The target is an ABC transporter ATPase from Lishizhenia, or possibly a single domain of it.

Target sequence: MNQFKDFPEESRVWLYQSNRALSATEVNYVDEKLKAFTKEWAAHGKQLWATAAIVNPYFIAVVVDESITPPSGCSIDASVKFIKELGAELEVDFFTRMQLTVEEEGKLKQIPFHDLSTMEGVGDLLIYDTLIDSLKQLRGQWPLPVKESSLKQLVEN

Starting minibinder sequence: MSGYNFNEEERKEAKEIVADILELYEKGGILMVKVFMENVEKLPHMSTESAKKLYKFLLEEVEKLQ

Folding the sequences together gives this model.
Amino acid sequence: MNQFKDFPEESRVWLYQSNRALSATEVNYVDEKLKAFTKEWAAHGKQLWATAAIVNPYFIAVVVDESITPPSGCSIDASVKFIKELGAELEVDFFTRMQLTVEEEGKLKQIPFHDLSTMEGVGDLLIYDTLIDSLKQLRGQWPLPVKESSLKQLVEN
Amino acid sequence: MSGYNFNEEERKEAKEIVADILELYEKGGILMVKVFMENVEKLPHMSTESAKKLYKFLLEEVEKLQ
Repeated sequence: MNQFKDFPEESRVWLYQSNRALSATEVNYVDEKLKAFTKEWAAHGKQLWATAAIVNPYFIAVVVDESITPPSGCSIDASVKFIKELGAELEVDFFTRMQLTVEEEGKLKQIPFHDLSTMEGVGDLLIYDTLIDSLKQLRGQWPLPVKESSLKQLVEN
Repeated sequence: MSGYNFNEEERKEAKEIVADILELYEKGGILMVKVFMENVEKLPHMSTESAKKLYKFLLEEVEKLQ
């Protein structure tokens, strides 16, 4: 995640999972729009120290150094609205919940969430966990096995 | 209806998520639903206030499955 190199590891992260892989053209367009948005993104009239990027064809990451200017509820809602409108423009759902992005042999794909209940060896499956919330996790824990993720209860029988 | 004052967007989303929960329950039981509920706690396409209200409602619906 070289685009986040100047942010401390405790930086806050929001992840948005696409319902499909974005094309190279769409990735470039999304990155341009995210850059423009973060330039104007503020809380209580103060510029947020933030960046955002599409980090692979399935994910947007928004990163904020909260130690400089913490986001407000209104500023968070504004970023969510921006992502929702961007998705509508591209006919993409960036808020998917019934599927998971997984990695197999270095390649990304998506599976239905419910497949986890029937998969053999699901604890070792590499997933892109959507519930991480720090840059430390994004740098070192993404992807990670199901058994080490927010989904670990599925394998702790 | 469970006594929640939902607008049209909230009502639509509640129905869709309840349907998702019932499908997951059928396919993976209560454990699958409980893990899924962590993904539903934030409804990032909705306001924070709407998401909090919906999550509370959805937790009550999940309780009925037990």

All structures and outcomes here are computed rather than measured, with effects on binding inferred from models of the complex.

The first design, I17K/E23N/K27Y, is predicted to weaken binding greatly. In the starting binder, all three positions lie on helix 1: I17 rests against target R97, E23 grazes target M98 and H114, and K27 lies against target H114 while making a backbone hydrogen bond to target S117. The variant cannot be placed reliably on the target, so its contacts are unknown. A lysine beside R97 could suffer charge repulsion, but the substitutions cannot be judged separately. The starting sequence remains the working design.

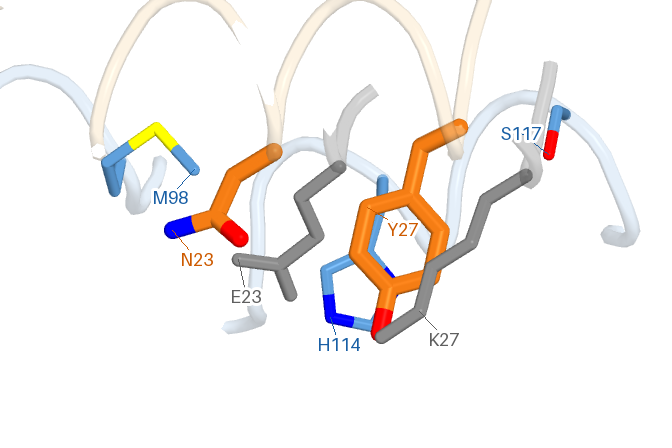
K27Y and E23N, laid onto the earlier design's pose near target M98, H114 and S117, with old side chains in gray, new ones in orange and target residues in blue. Here and below, any dashes link polar atoms that lie close in one sampled model; the discussion ignores those that don't recur across predictions.

E23Q/L24H/P44R gives a predicted loss and is set aside. Binder Q23 is as peripheral as the glutamate was, and H24 still meets the leucine's partners, target M98, F113 and H114. In the loop after helix 2, P44 had leaned on target F95, whereas R44 only brushes I76, V80 and F95. Elsewhere, binder V35 gains contact with target F113, and binder K42 forms a salt bridge with target D133. A polar imidazole may suit the largely nonpolar patch at position 24 less well than leucine, although this design does not isolate that effect.

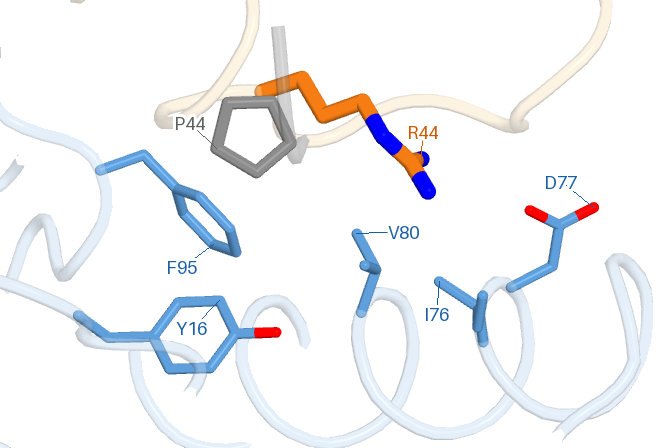
P44R with target Y16, I76, D77, V80 and F95.

On its own, M32Q is computed to be unfavorable. The methionine projects from binder helix 2 against target F113, H114, S117 and L154. Glutamine keeps contact with F113, H114 and L154 and adds a hydrogen bond to the backbone of F113. That bond probably fails to repay the cost of taking an amide out of water and setting it between aromatic and aliphatic side chains. The working design keeps M32.

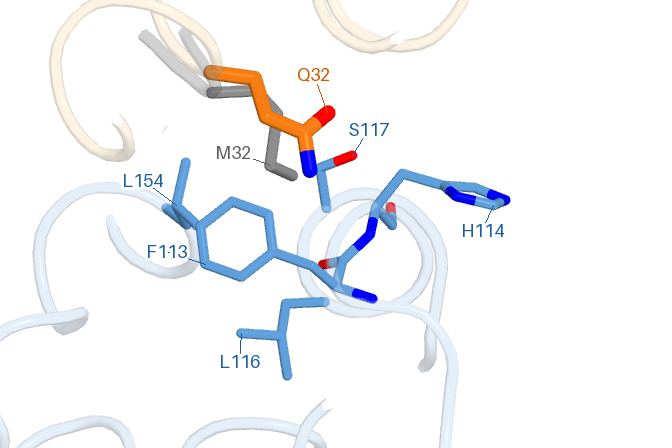
M32Q among target F113, H114, L116, S117 and L154.

With L24W/F36Y/P44L, the predicted loss is large, and the substitutions are discarded. Binder L24 and F36 approach target M98 and F113 from different helices, with L24 also reaching H114 and F36 reaching R97, while binder P44 lies against target F95. No dependable model of the new complex emerges. Enlarging both neighboring side chains could overcrowd their shared surface, but the loop changes too, and the cause remains open.

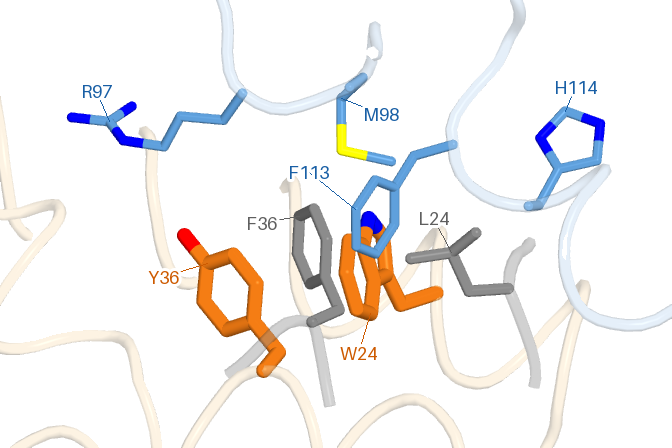
L24W and F36Y beside target R97, M98, F113 and H114.

G28R/L31F/E38D is predicted to be deleterious. Binder G28, on helix 1, hardly reaches target S117; arginine there makes hydrogen bonds to H114 and S117, a salt bridge with D115, and close contact with H114 and T118. On helix 2, D38 forms a hydrogen bond to target Q153, which the glutamate only skimmed. However, F31 loses the leucine's close fit against target Q153 and L154, and binder V35 loses contact with target L151. The lost nonpolar packing may outweigh the added polar bonds, which must compete with water. None of these substitutions is retained.

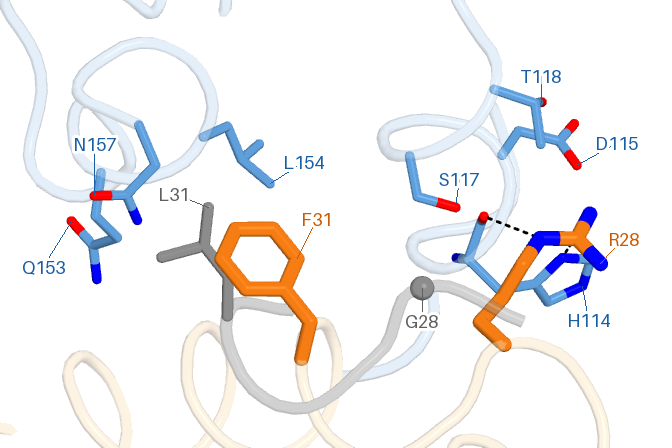
G28R and L31F with target H114, D115, S117, T118, Q153, L154 and N157.

The single substitution M32P is computed to be strongly unfavorable and is rejected. The methionine's contacts with target F113, H114, S117 and L154 give way to a complex that cannot be modelled with confidence. Proline has a short reach and lacks the backbone amide hydrogen used in helical hydrogen bonding, so it probably both empties this nonpolar site and disturbs binder helix 2.

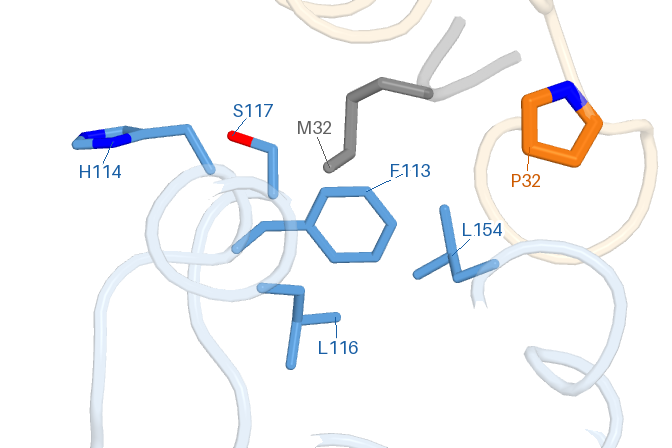
M32P, laid onto the earlier design's pose, with target F113, H114, L116, S117 and L154.

For E13N/E23N/T48G, the result is a predicted loss. Binder E13, on helix 1, gives up its salt bridge with target R97, and T48, on helix 3, gives up its hydrogen bond to target D77. Position 23 stays marginal, with only a glancing approach to target M98. Asparagine has no charge and glycine no hydroxyl, so either missing interaction could contribute, as could glycine's poor support for a helix. The working design is unchanged.

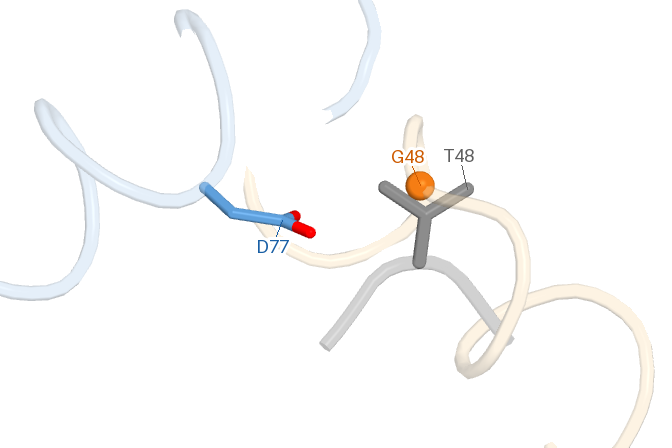
T48G next to target D77.

E16M is predicted to be neutral. Both glutamate and methionine at this position on binder helix 1 make only faint contact with target R97. The side chain seems too far from the target for its charge to matter much, and E16 stays.

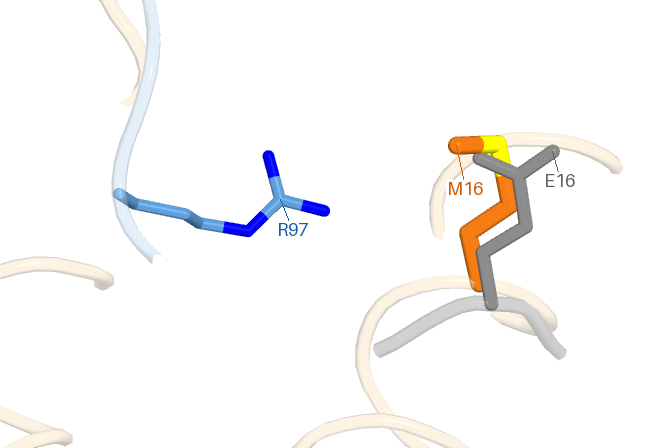
E16M near target R97.

P44V leaves predicted binding essentially unchanged. The proline's contact with target F95 disappears, and valine finds no consistent partner. Meanwhile, binder E38 gains a hydrogen bond to target Q153, binder K42 a salt bridge with target D133, and binder L43 a contact with target R97. These small rearrangements may offset the loss, suggesting that the F95 contact is dispensable. The working design retains proline.

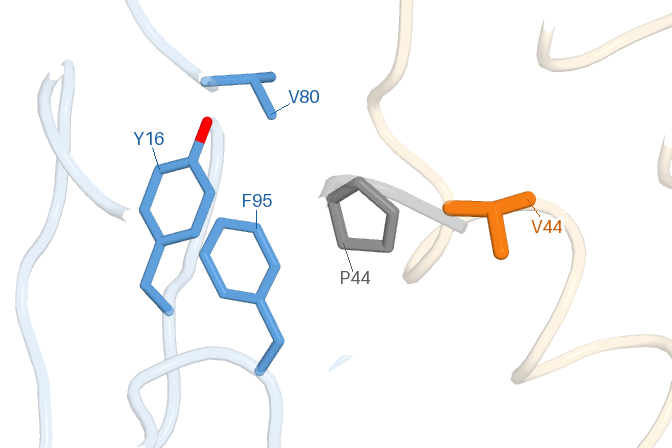
P44V with target Y16, V80 and F95.

L24S/G28Y/E38T brings a large predicted loss and is not adopted. Binder L24 had covered target M98, F113 and H114, whereas binder G28 and E38 sat at the margins, near target S117 and near L131, S150 and Q153, respectively. The variant has no credible modelled position on the target. Replacing leucine with a small, polar serine is a plausible cause, though a bulky tyrosine at position 28 could also interfere.

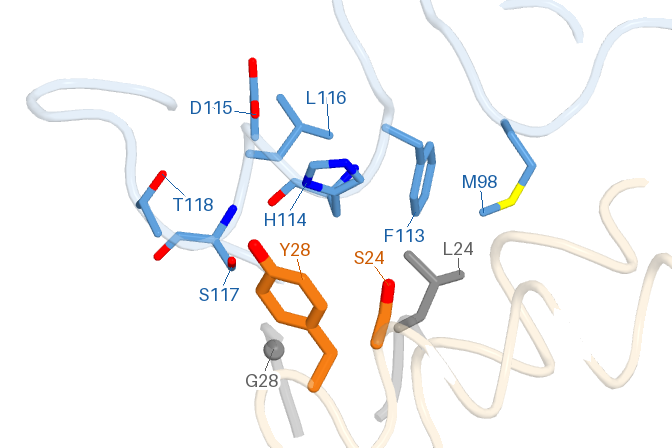
G28Y and L24S, laid onto the earlier design's pose, with target M98, F113, H114, D115, L116, S117 and T118.

The combination M32R/E38A/H45S is predicted to be highly deleterious. It removes the binder methionine lying against target F113, H114, S117 and L154, shortens the peripheral E38, and replaces the loop histidine that contacts target F95. The resulting complex is too uncertain to interpret. Given the outcome with glutamine, a charge at position 32 is a reasonable suspect, but the other substitutions may contribute. The starting sequence is still the working design.

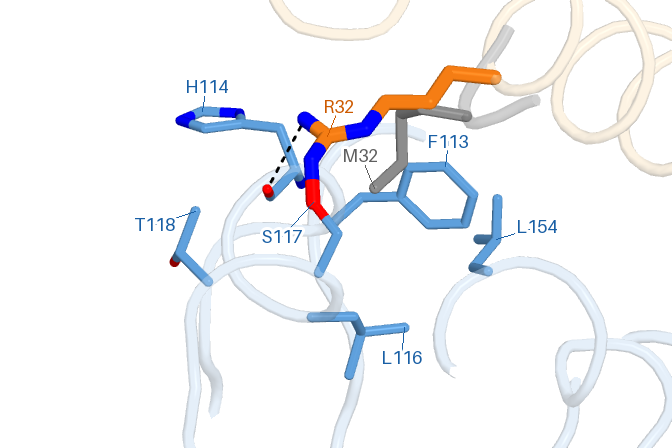
M32R amid target F113, H114, L116, S117, T118 and L154.

E16D/I17M/F36V is predicted to weaken binding and is dropped. On binder helix 1, D16 remains on the fringe of target R97, and M17 rests on that arginine as isoleucine did. The clearest change is on helix 2, where F36 had spanned target R97, M98 and F113 but valine reaches only F113. Binder L24 also loses its contact with F113. A small side chain probably leaves this region underfilled, although F36V is not tested alone.

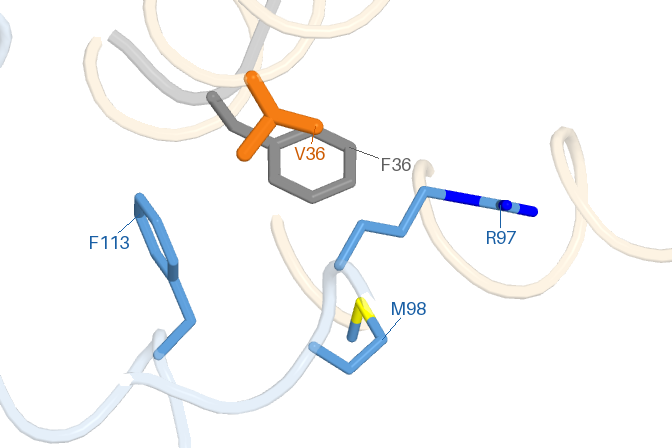
F36V facing target R97, M98 and F113.

K27R produces no appreciable predicted change. Like lysine, arginine on binder helix 1 lies against target H114 and preserves the backbone hydrogen bond to target S117. Both side chains are long and positively charged, and they appear interchangeable here. K27 is kept.

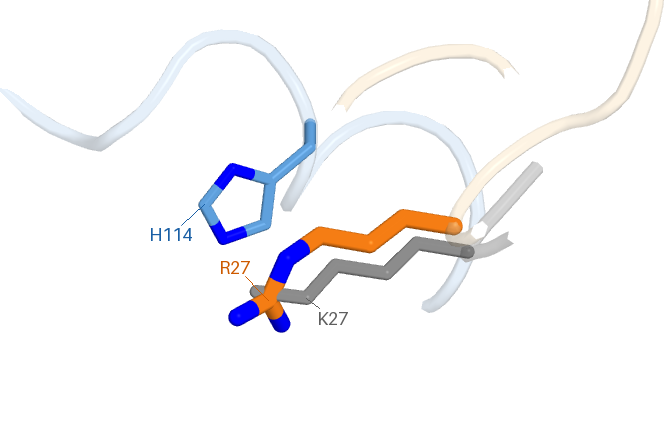
K27R beside target H114.

I17L is computed to be neutral and is not carried forward. At this binder position, leucine sits against target R97 just as isoleucine does. The two are isomers, and moving the branch point presumably offers the arginine much the same nonpolar surface.

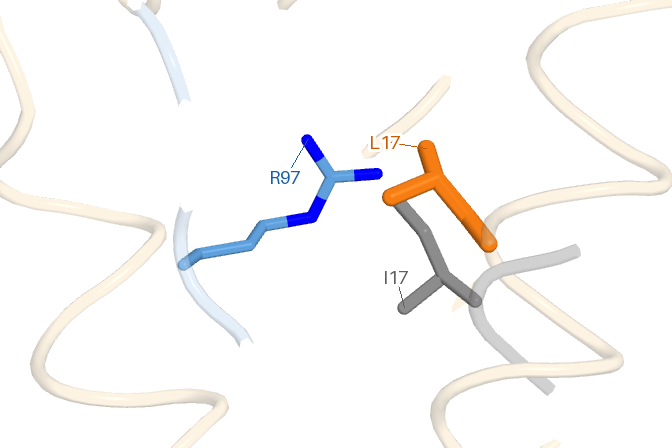
I17L against target R97.

I17F yields a predicted gain. The binder residue's partner is still target R97, so the identity of the contacts does not explain the difference. An aromatic ring offers a broader face than isoleucine or leucine and may form a cation–π interaction with the guanidinium group, although that geometry is an inference. The I17F variant becomes the working design.

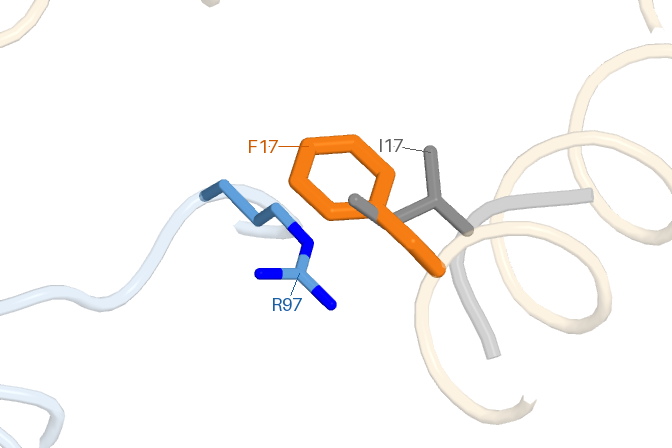
I17F against target R97.

Added to this working design, F36Y is computed to be unfavorable. Binder F36 contacts target R97, M98 and F113; tyrosine keeps R97 and M98 and gains a hydrogen bond to R97, but loses F113. The hydroxyl may shift the ring away from the target's phenylalanine, trading nonpolar packing for a less valuable polar bond. Together with the valine variant, this suggests that the site favors a side chain able to span the whole patch. F36 is retained.

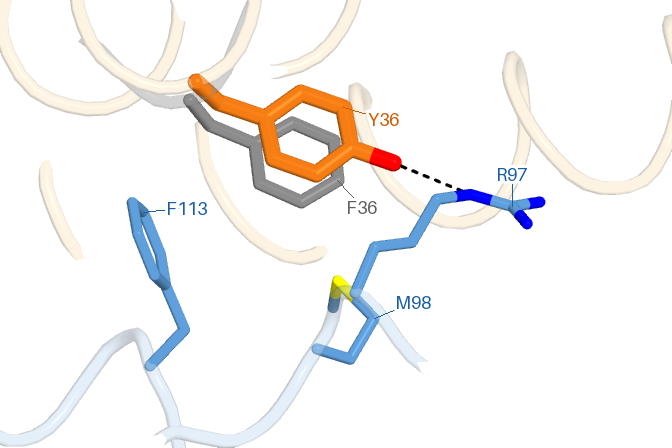
F36Y with target R97, M98 and F113.

M32L/E38R/M46P is predicted to strengthen binding greatly. Binder L32 keeps the methionine's contacts with target F113, H114 and L154, though not S117, and remains nonpolar, unlike glutamine or arginine. Binder R38 forms a hydrogen bond to the backbone of target S150, where glutamate had only grazed L131 and Q153. In the binder loop, M46 had no consistent partner, whereas P46 settles against target V80 and K81 and may also stiffen the loop. Binder L43 gains contact with target R97, while binder V35 and P44 lose contact with target Q153 and W14, respectively. Each substitution has a plausible benefit, but none can be credited individually. All three join the working design.

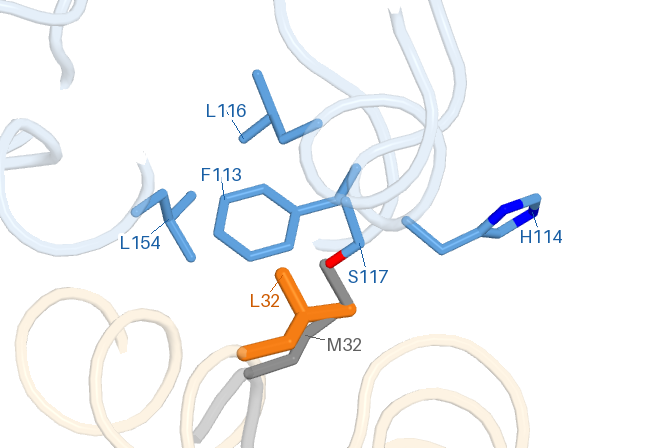
M32L among target F113, H114, L116, S117 and L154.

The best design overall is therefore I17F/M32L/E38R/M46P, with a large predicted gain over the starting binder and a confidently modelled interface.

Final sequence: MSGYNFNEEERKEAKEFVADILELYEKGGILLVKVFMRNVEKLPHPSTESAKKLYKFLLEEVEKLQ

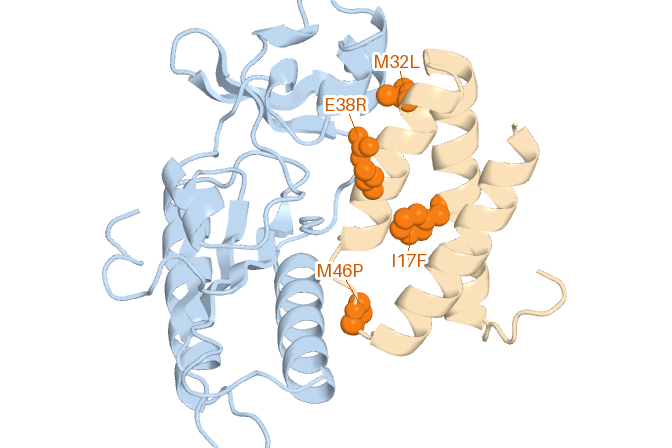
The whole final complex, with the target in pale blue, the binder in pale orange and the side chains that differ from the start as orange spheres.

The predictions favor a binder that covers the target's M98, F113, H114, L151 and L154 with well-fitted nonpolar side chains. In this scaffold, that means leucine at binder positions 24, 31 and 32, valine at 35 and phenylalanine at 36, with the most direct evidence at 32 and 36. Target R97 is best served by an aromatic F17 alongside binder F36, L43 and the salt bridge from D20.

Around this center, the favored design places binder K27 against target H114, where arginine did equally well, and binder R38 at the backbone of target S150. Binder N39 and K42 lie against target L131, with K42 also pairing with D133. Binder P46 covers target V80 and K81, and binder T48 hydrogen-bonds to target D77. Binder positions 16 and 44 each tolerate at least some change.

The models argue against proline or polar residues at binder position 32 and a hydroxyl on the ring at 36. Less directly, they discourage shrinking 36, making 24 polar or bulky, enlarging 31, and removing the polar contacts of 13 and 48 together. An extra hydrogen bond is not predicted to help when it comes at the expense of the nonpolar center.